Tuning an antibody Fv against a GIY-YIG nuclease family protein

A histidine on a loop of this GIY-YIG nuclease family protein lies against the light chain of our starting antibody, offering a flat ring that can both pack and hydrogen-bond. Every structure and binding effect described here is computed, not measured.

Target sequence: MSSYERIIGVAFRHEDKGVYSLLAPARHGQVLRLVIGCYPDDRDAAHKGEQGFITDRARFVTREEAREIVAWEMQRTTAVKLEHYPRLMNHSSHGFEPSHHATQIFSEDLW

Starting Fv: VH: EVQLVESGGGLVKPGGSLKLSCAASGFTFKDYDMSWVRQTPEKRLELVAHIWKNGKDTYYPDTVKGRFTISRDNAKNTLYLQMSSLKSEDTAMYYCTRALRTYGTFAYWGQGTTLTVSS VL: DIVMTQSHKFMSTSVGDRVSITCKASQDVGEGLAWYQQRPGQSPKLLIYSADFRYTGVPDRFTGSGSGTDFTFTISSVQAEDLAVYYCQQGRYYPLTFGGGTKLEIK

The two are predicted to dock like this:
Amino acid sequence: MSSYERIIGVAFRHEDKGVYSLLAPARHGQVLRLVIGCYPDDRDAAHKGEQGFITDRARFVTREEAREIVAWEMQRTTAVKLEHYPRLMNHSSHGFEPSHHATQIFSEDLW
Amino acid sequence: EVQLVESGGGLVKPGGSLKLSCAASGFTFKDYDMSWVRQTPEKRLELVAHIWKNGKDTYYPDTVKGRFTISRDNAKNTLYLQMSSLKSEDTAMYYCTRALRTYGTFAYWGQGTTLTVSS
Amino acid sequence: DIVMTQSHKFMSTSVGDRVSITCKASQDVGEGLAWYQQRPGQSPKLLIYSADFRYTGVPDRFTGSGSGTDFTFTISSVQAEDLAVYYCQQGRYYPLTFGGGTKLEIK
Repeated sequence: MSSYERIIGVAFRHEDKGVYSLLAPARHGQVLRLVIGCYPDDRDAAHKGEQGFITDRARFVTREEAREIVAWEMQRTTAVKLEHYPRLMNHSSHGFEPSHHATQIFSEDLW
Repeated sequence: EVQLVESGGGLVKPGGSLKLSCAASGFTFKDYDMSWVRQTPEKRLELVAHIWKNGKDTYYPDTVKGRFTISRDNAKNTLYLQMSSLKSEDTAMYYCTRALRTYGTFAYWGQGTTLTVSS
Repeated sequence: DIVMTQSHKFMSTSVGDRVSITCKASQDVGEGLAWYQQRPGQSPKLLIYSADFRYTGVPDRFTGSGSGTDFTFTISSVQAEDLAVYYCQQGRYYPLTFGGGTKLEIK
């Protein structure tokens, strides 16, 4: 029996230093500033990796994977707005309209 | 060091076809999304085509959709743009670009190759 | 399509001055904004990504700020080599779109 996996925050997966995350309603810029602070000798640290999200199962997901998670969750809730994604509740009767990119999602789409 | 070298530009009559190439070096080509961006004579910059690293997903703005095809050969570290049904409006400098891994930002640009479409 | 508007096509300044270039998006693009420099005869070069992060090798005098629809690019102390056209670009929605450019002239 599966339960919904939920996006709970923004994350950055550094190419070789691990995953950094902040809970909603943080934006990716705040995670990137955290990464820069952790590596003061590497001015390029904030673009040596991938921006994505962290889930309630403690896993990093890419923007593409997060889009799939949110889409699957919306399908399973029969178009009921999801309160944990306030922007989806506020933007469209169809829920998942804010992003034009067919394969990615942004924190601005969710909260 | 990252290098992107475009070739294949030239003078073409309206309705004609041309294929651009971009030789990439200095990075693991298969791990990056790639794009073609053009600069018109009026100096406007426009996305022409985008190809994701999986080689399957592509994007074309309406101005070129159906006429242009972006493709990549990861074994040869080469990006291509096949152009057909060319119009005078396609006259521009064409740049090969490497995107940042995770969002639509063009981190590296080649030196460009010129396409002129003229009678 | 999202229209990116740079209200000034030309700006004139002197070495050592502070200059700011603005960019407005026709819809909310969040932090998905980049700034590029194109010197005469050269290809564009990325300066700022994600609204306010400097890319590799970009001097500290170049900064970006803003989110949503209103963005600003600032050169804190202009140098002679900063003669260029500066473009903003939104990266949130396809088609990715550029501003019309602002040409900075150095007296």

Numbering runs sequentially along each chain rather than following an antibody scheme. The histidine is target His47. Each mutant is made from the parent, meaning the best design so far, and compared with it.

The first mutant is light-chain Tyr93Trp, in CDR-L3, where the tyrosine rests against target Ser99. With this replacement, predicted affinity falls. The tryptophan lies against target His91 instead, and light-chain Phe53 loses contact with target Ala46. The larger ring may not fit where the tyrosine sits.

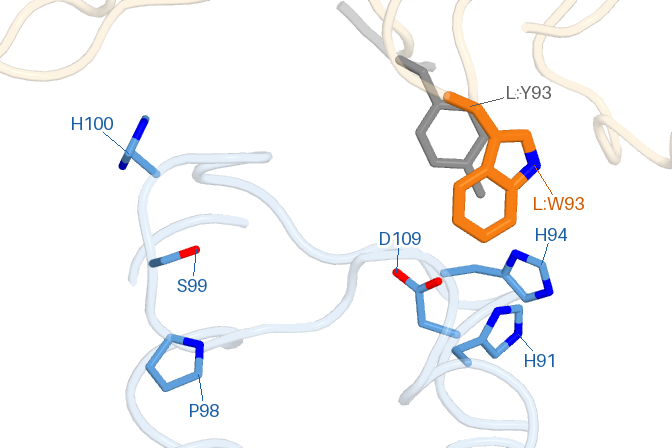
Light-chain Tyr93Trp near target His91, Ser99 and His100, with the old side chain gray, the new one orange and target residues blue. In every panel, a dashed line is a polar contact in that particular model; only those that persist from model to model count as bonds in the text.

Light-chain Tyr55Leu changes a CDR-L2 ring that packs against target His47. It greatly weakens predicted binding. No reliable pose emerges, so there are no new contacts to read, but a branched aliphatic side chain is plausibly a poor substitute for a flat ring beside the imidazole.

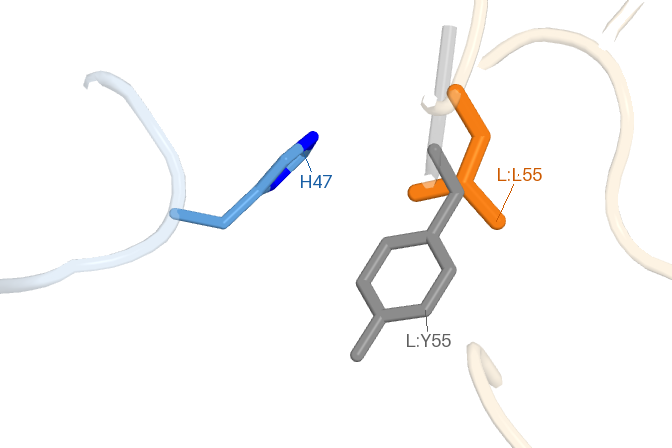
Light-chain Tyr55Leu beside target His47.

Heavy-chain Trp52Asn replaces a CDR-H2 tryptophan that only grazes target Glu64 and Thr103. The calculations indicate that it favors complex formation. The asparagine makes no consistent target contact, so no new bond explains the gain; perhaps it helps to remove bulk that does little at a polar edge. This mutant becomes the parent.

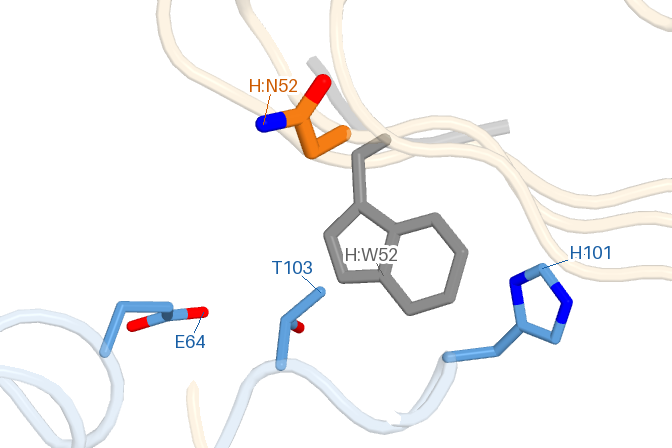
Heavy-chain Trp52Asn near target Glu64, His101 and Thr103.

Next comes heavy-chain Asp33Thr + light-chain Ser50Gly + light-chain Thr56Ile. In the parent, Asp33 sits near the like-charged target Glu64, Ser50 brushes target Leu32 and Gln51, and Thr56 packs against target Asp44 while hydrogen-bonding to target His47. Against the parent, this mutant ranks far lower for predicted binding. The model cannot place it with confidence. Losing the threonine hydroxyl is a reasonable suspect, though any of the replacements could contribute.

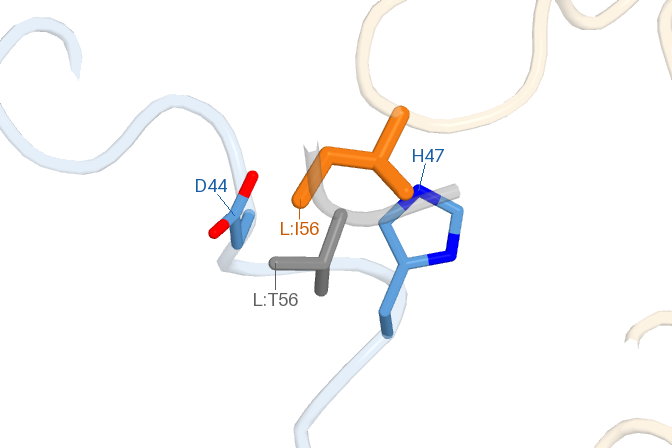
Light-chain Thr56Ile beside target Asp44 and His47.

Light-chain Asp52Glu lengthens a CDR-L2 acid that forms a salt bridge with Arg33, on a target helix. With this change, predicted affinity rises. The glutamate keeps that bridge, while light-chain Arg92 stops packing against target Glu108. The extra methylene may let the charges meet more comfortably, although the contacts alone do not show why it is better. The parent now carries both this replacement and heavy-chain Trp52Asn.

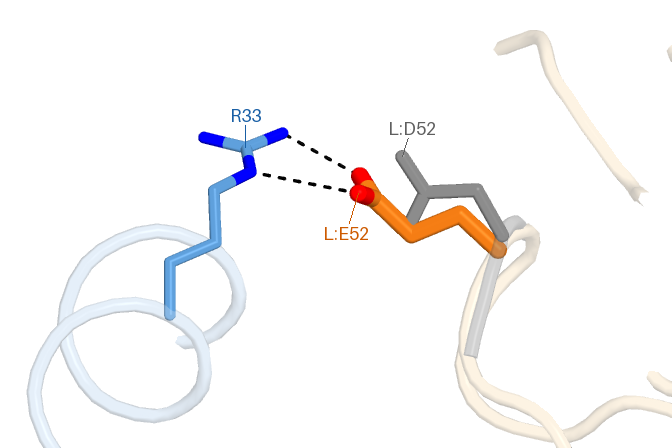
Light-chain Asp52Glu beside target Arg33.

In light-chain Tyr55Phe + Thr56Asp + Tyr93Ser, the first two positions normally engage target His47, with Thr56 also touching target Asp44, while Tyr93 now only skims target His100 and Asp109. The combination weakens predicted binding. Phe55 still packs against the histidine and Ser93 makes little contact, but Asp56 loses the threonine's hydrogen bonds and puts a negative charge beside target Asp44. That repulsion is a likely cost, though it is not tested alone.

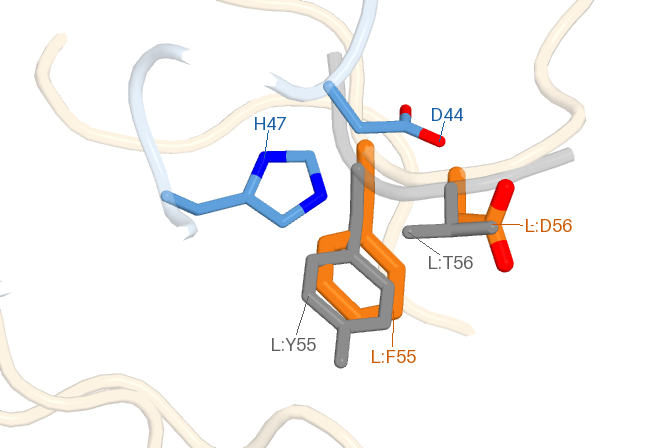
Light-chain Thr56Asp and Tyr55Phe with target Asp44 and His47.

Light-chain Tyr55Glu puts an acid in place of the ring lying against target His47. The calculations indicate that it strongly disfavors complex formation. Glu55 does hydrogen-bond to the histidine, but the ring packing disappears, as does the bond from light-chain Tyr49 to the histidine's backbone. New hydrogen bonds from heavy-chain Thr102 and Tyr103 do not compensate. Apparently a polar contact cannot stand in for the aromatic surface here.

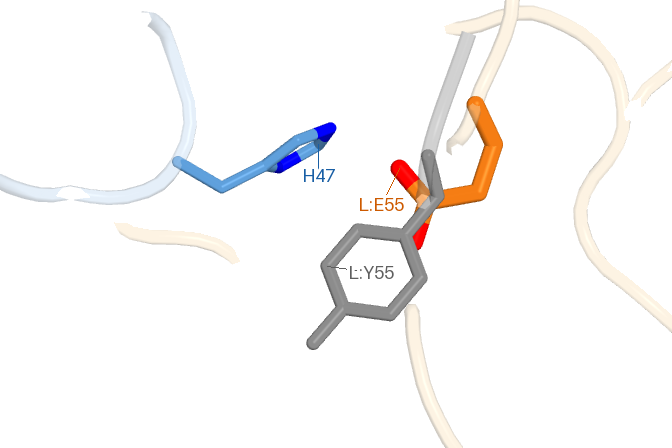
Light-chain Tyr55Glu beside target His47.

Light-chain Tyr55Phe, on its own, removes just the hydroxyl from that same neighbor of target His47. It ranks about level with the parent for predicted binding and is not adopted. The phenylalanine preserves the packing, which suggests that the ring matters and the hydroxyl is dispensable. It also points to Thr56Asp or Tyr93Ser as the trouble in the earlier combination.

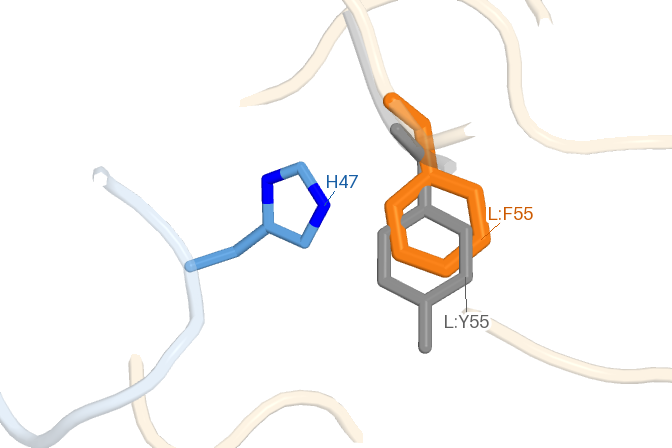
Light-chain Tyr55Phe beside target His47.

The next mutant is heavy-chain Tyr103Thr + light-chain Glu31Arg + light-chain Tyr49Leu. Tyr103, in CDR-H3, lies against target Arg63 and Phe106. Glu31, in CDR-L1, hydrogen-bonds to the backbone of target Gly29 and sits near target Glu108. The framework residue Tyr49 packs against target His47 and bonds to both its side chain and its backbone. With these replacements, predicted affinity falls sharply. No dependable pose remains. Leucine cannot make the tyrosine's hydrogen bonds, and arginine cannot accept one as glutamate does, but the blame cannot be divided.

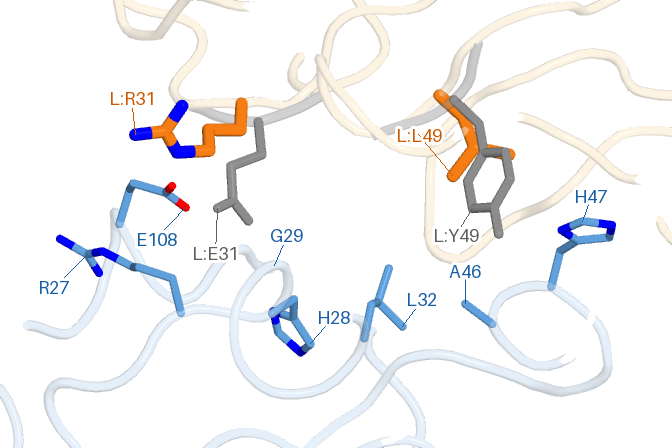
Light-chain Glu31Arg and Tyr49Leu, laid onto the parent's pose, near target Gly29, His47 and Glu108.

Light-chain Tyr49Phe + Tyr55Lys + Arg92Asn alters both tyrosines at target His47, along with a CDR-L3 arginine that packs against target Phe106 and forms a salt bridge with target Asp109. It drastically weakens predicted binding. The model settles on no trustworthy arrangement. A hydrogen-bonding hydroxyl, a ring and a positive charge vanish from their positions together, and each could matter.

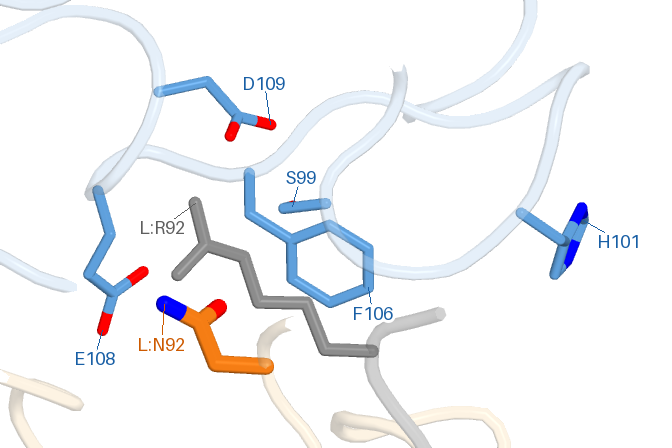
Light-chain Arg92Asn near target Phe106, Glu108 and Asp109.

Heavy-chain Thr102Gly removes a CDR-H3 side chain that packs against Gln51, on a target strand. The calculations indicate that it is roughly neutral toward complex formation, so the parent stays. The pose shifts, however. The glycine backbone hydrogen-bonds to target Arg63, and heavy-chain Tyr103 leaves target Arg63 and Phe106 to bond with the backbone of target Ala46. The more flexible loop seems to trade one set of contacts for another of similar worth.

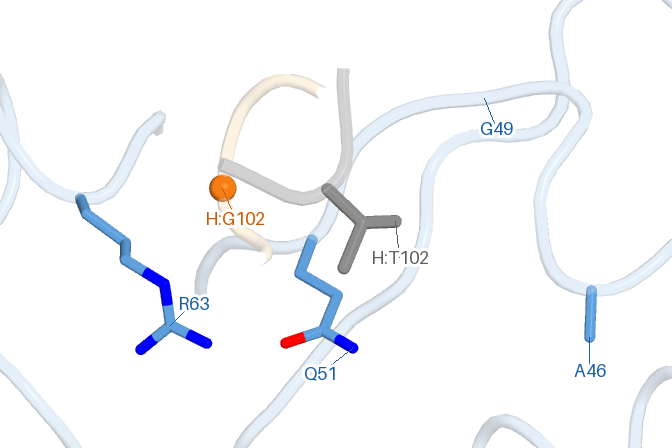
Heavy-chain Thr102Gly near target Ala46, Gln51 and Arg63.

Light-chain Tyr55Lys + Thr56Ile + Gly91Asp changes the CDR-L2 pair that contacts target His47 and Asp44, plus a glycine with only marginal contact to target Phe106. Compared with the parent, it ranks far lower for predicted binding. Lys55 hardly reaches the histidine, Ile56 packs without hydrogen-bonding, and Asp91 finds no steady partner. The pose moves, breaking the bond from light-chain Tyr49 to the target His47 backbone and the bridge from light-chain Arg92 to target Asp109. This fits the other losses of the ring at position 55, without isolating it.

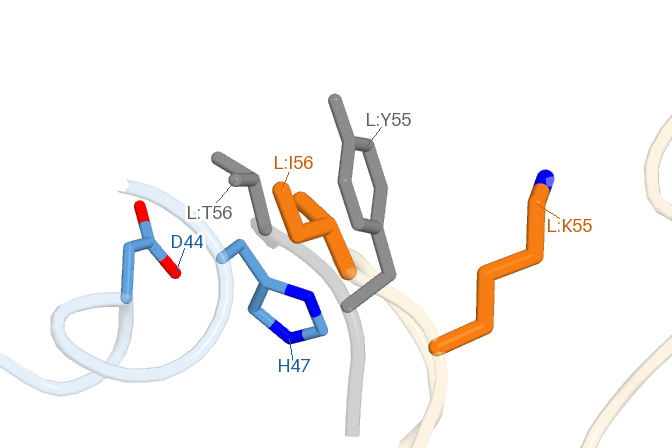
Light-chain Thr56Ile and Tyr55Lys with target Asp44 and His47.

Heavy-chain Tyr103Leu swaps out the ring resting on target Arg63 and Phe106. With this replacement, predicted affinity holds about steady, and the parent is retained. Leucine packs against target Gln51 instead. This position seems able to find alternative partners without being aromatic.

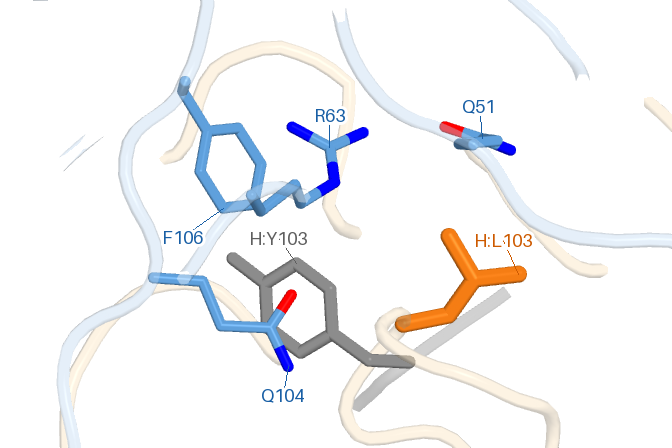
Heavy-chain Tyr103Leu among target Gln51, Arg63 and Phe106.

Light-chain Gly30Val adds a side chain in CDR-L1 where the glycine scarcely meets target Glu108. It weakens predicted binding. Valine packs against that glutamate and light-chain Arg92 gains a salt bridge to it, while light-chain Ser50 loses a hydrogen bond to target Gln51. The contacts give no clear explanation; a branched residue may strain a loop suited to glycine.

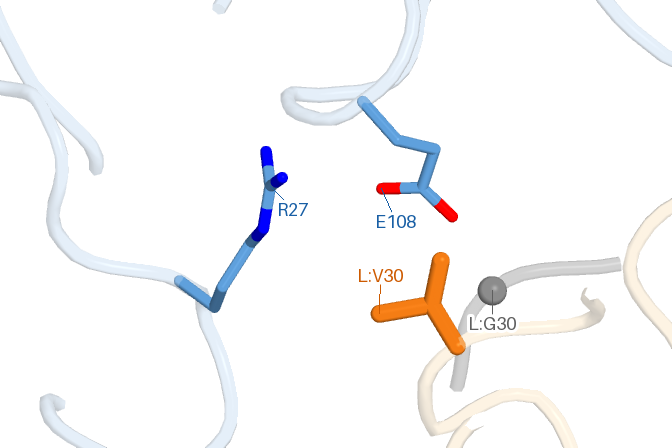
Light-chain Gly30Val near target Arg27 and Glu108.

Light-chain Tyr93Leu revisits the tyrosine that lightly touches target His100 and Asp109. The calculations indicate that it is about neutral toward complex formation, and it is not carried forward. Leucine packs against target Ser99. Together with the tryptophan result, this suggests an edge position that needs no ring but may have limited room.

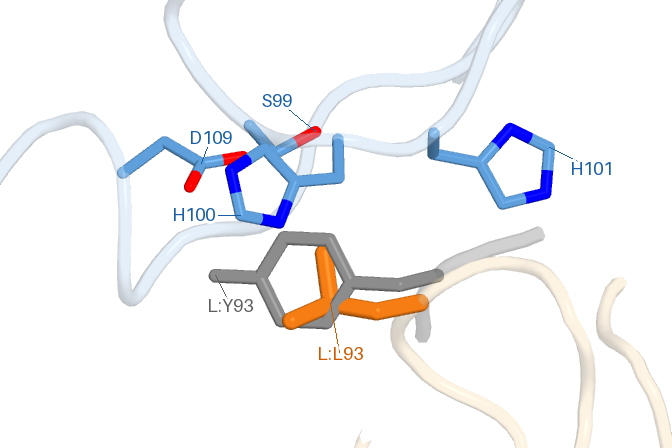
Light-chain Tyr93Leu near target Ser99, His100 and Asp109.

In heavy-chain Tyr103Trp + light-chain Tyr94Phe + light-chain Leu96Ala, the original Tyr103 contacts target Arg63 and Phe106, Tyr94 contacts target Ala102, and Leu96 has no steady target partner. The mutant ranks about equal to the parent for predicted binding, so the parent stands. Trp103 packs against target Gln104, Phe94 only grazes the loop around target His101, and Ala96 still makes no regular contact. Heavy-chain Tyr59 picks up target Thr103. These positions look tolerant, although gains and losses could be cancelling.

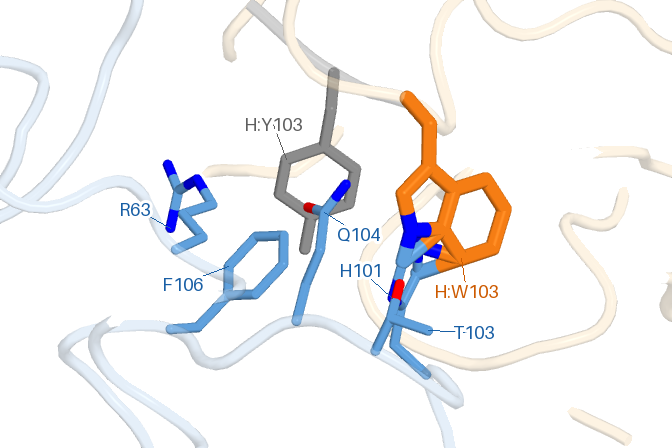
Heavy-chain Tyr103Trp near target Arg63, Gln104 and Phe106.

Heavy-chain Tyr103Trp + light-chain Gly30Arg + light-chain Thr56Gly again changes the ring at target Arg63 and Phe106, now with the glycine near target Glu108 and the threonine bonded to target Asp44 and His47. With this set, predicted affinity drops steeply. No credible pose is found. Since the tryptophan is tolerated in the previous combination, suspicion falls on filling position 30, stripping position 56, or both.

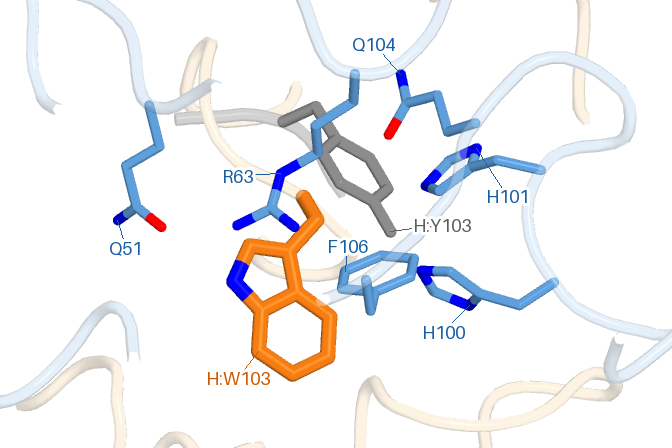
Heavy-chain Tyr103Trp with target Gln51, Arg63 and Phe106.

Heavy-chain Asp57Asn + heavy-chain Thr102Gly + light-chain Tyr55Phe neutralizes a CDR-H2 acid with no steady target contact, and changes the residues packed against target Gln51 and His47, respectively. The combination strengthens predicted binding and becomes the parent. Asn57 packs against target Thr103, Gly102 bonds through its backbone to target Arg63, and Phe55 stays on the histidine. Heavy-chain Asn52 now hydrogen-bonds to target Glu64, and heavy-chain Arg101 pairs backbone to backbone with target Gln51, while heavy-chain Tyr103 leaves target Arg63 and Phe106. Thr102Gly and Tyr55Phe are each neutral alone, so the gain may come from Asp57Asn or from the replacements cooperating. Less negative charge facing the region around target Glu64 is one possible reason.

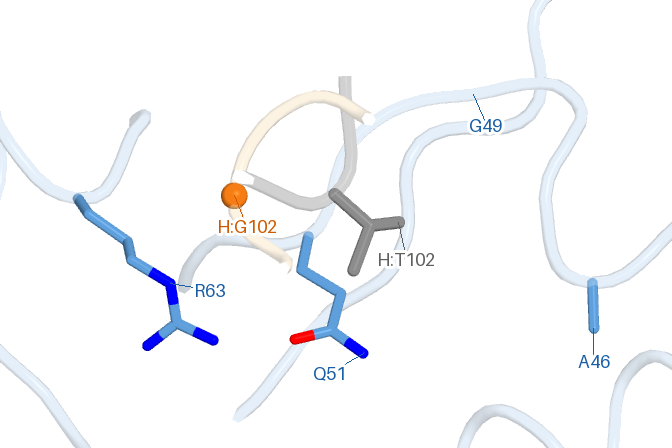
Heavy-chain Thr102Gly with target Ala46, Gly49, Gln51 and Arg63.

That mutant is the best design overall, with a confidently modelled interface and far better predicted binding than the start. It carries heavy-chain Trp52Asn + Asp57Asn + Thr102Gly and light-chain Asp52Glu + Tyr55Phe.

Final Fv: VH: EVQLVESGGGLVKPGGSLKLSCAASGFTFKDYDMSWVRQTPEKRLELVAHINKNGKNTYYPDTVKGRFTISRDNAKNTLYLQMSSLKSEDTAMYYCTRALRGYGTFAYWGQGTTLTVSS VL: DIVMTQSHKFMSTSVGDRVSITCKASQDVGEGLAWYQQRPGQSPKLLIYSAEFRFTGVPDRFTGSGSGTDFTFTISSVQAEDLAVYYCQQGRYYPLTFGGGTKLEIK

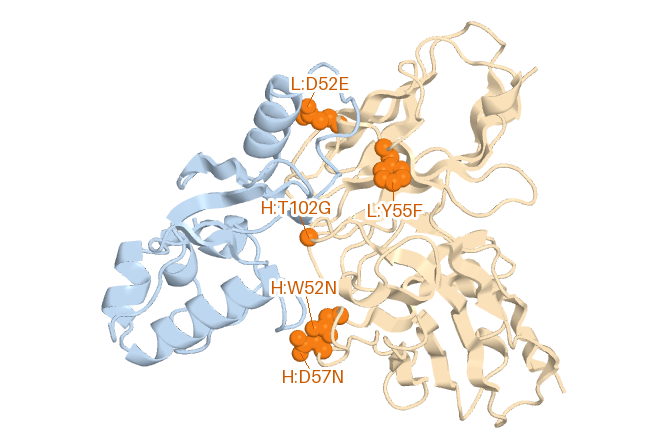
The final complex, with the target pale blue, the binder pale orange and side chains that differ from the start as orange spheres.

Above all, the predictions favor a binder that surrounds target His47 with rings and hydrogen-bonding groups. Light-chain position 55 needs an aromatic side chain, either Tyr or Phe. Light-chain Tyr49 and Thr56 supply the hydrogen bonds, and every mutant changing either does worse, though always alongside other replacements.

On the neighboring target helix, the predictions favor glutamate over aspartate at light-chain position 52, opposite Arg33. The final model also has light-chain Phe53 covering target Leu32 and Ile36, with salt bridges from light-chain Asp60 to target Arg43 and from light-chain Arg92 to target Asp109, none tested individually. Near target Glu64 and Thr103, the favored design has small, neutral amides at heavy-chain 52 and 57, while CDR-H3 meets target Gln51 and Arg63 through its backbone. Heavy-chain 103 accepts leucine as readily as tyrosine in the parent tested.

The predictions argue against aliphatic or charged residues at light-chain 55, valine at light-chain 30, tryptophan at light-chain 93 and, more tentatively, an acid at light-chain 56 facing target Asp44.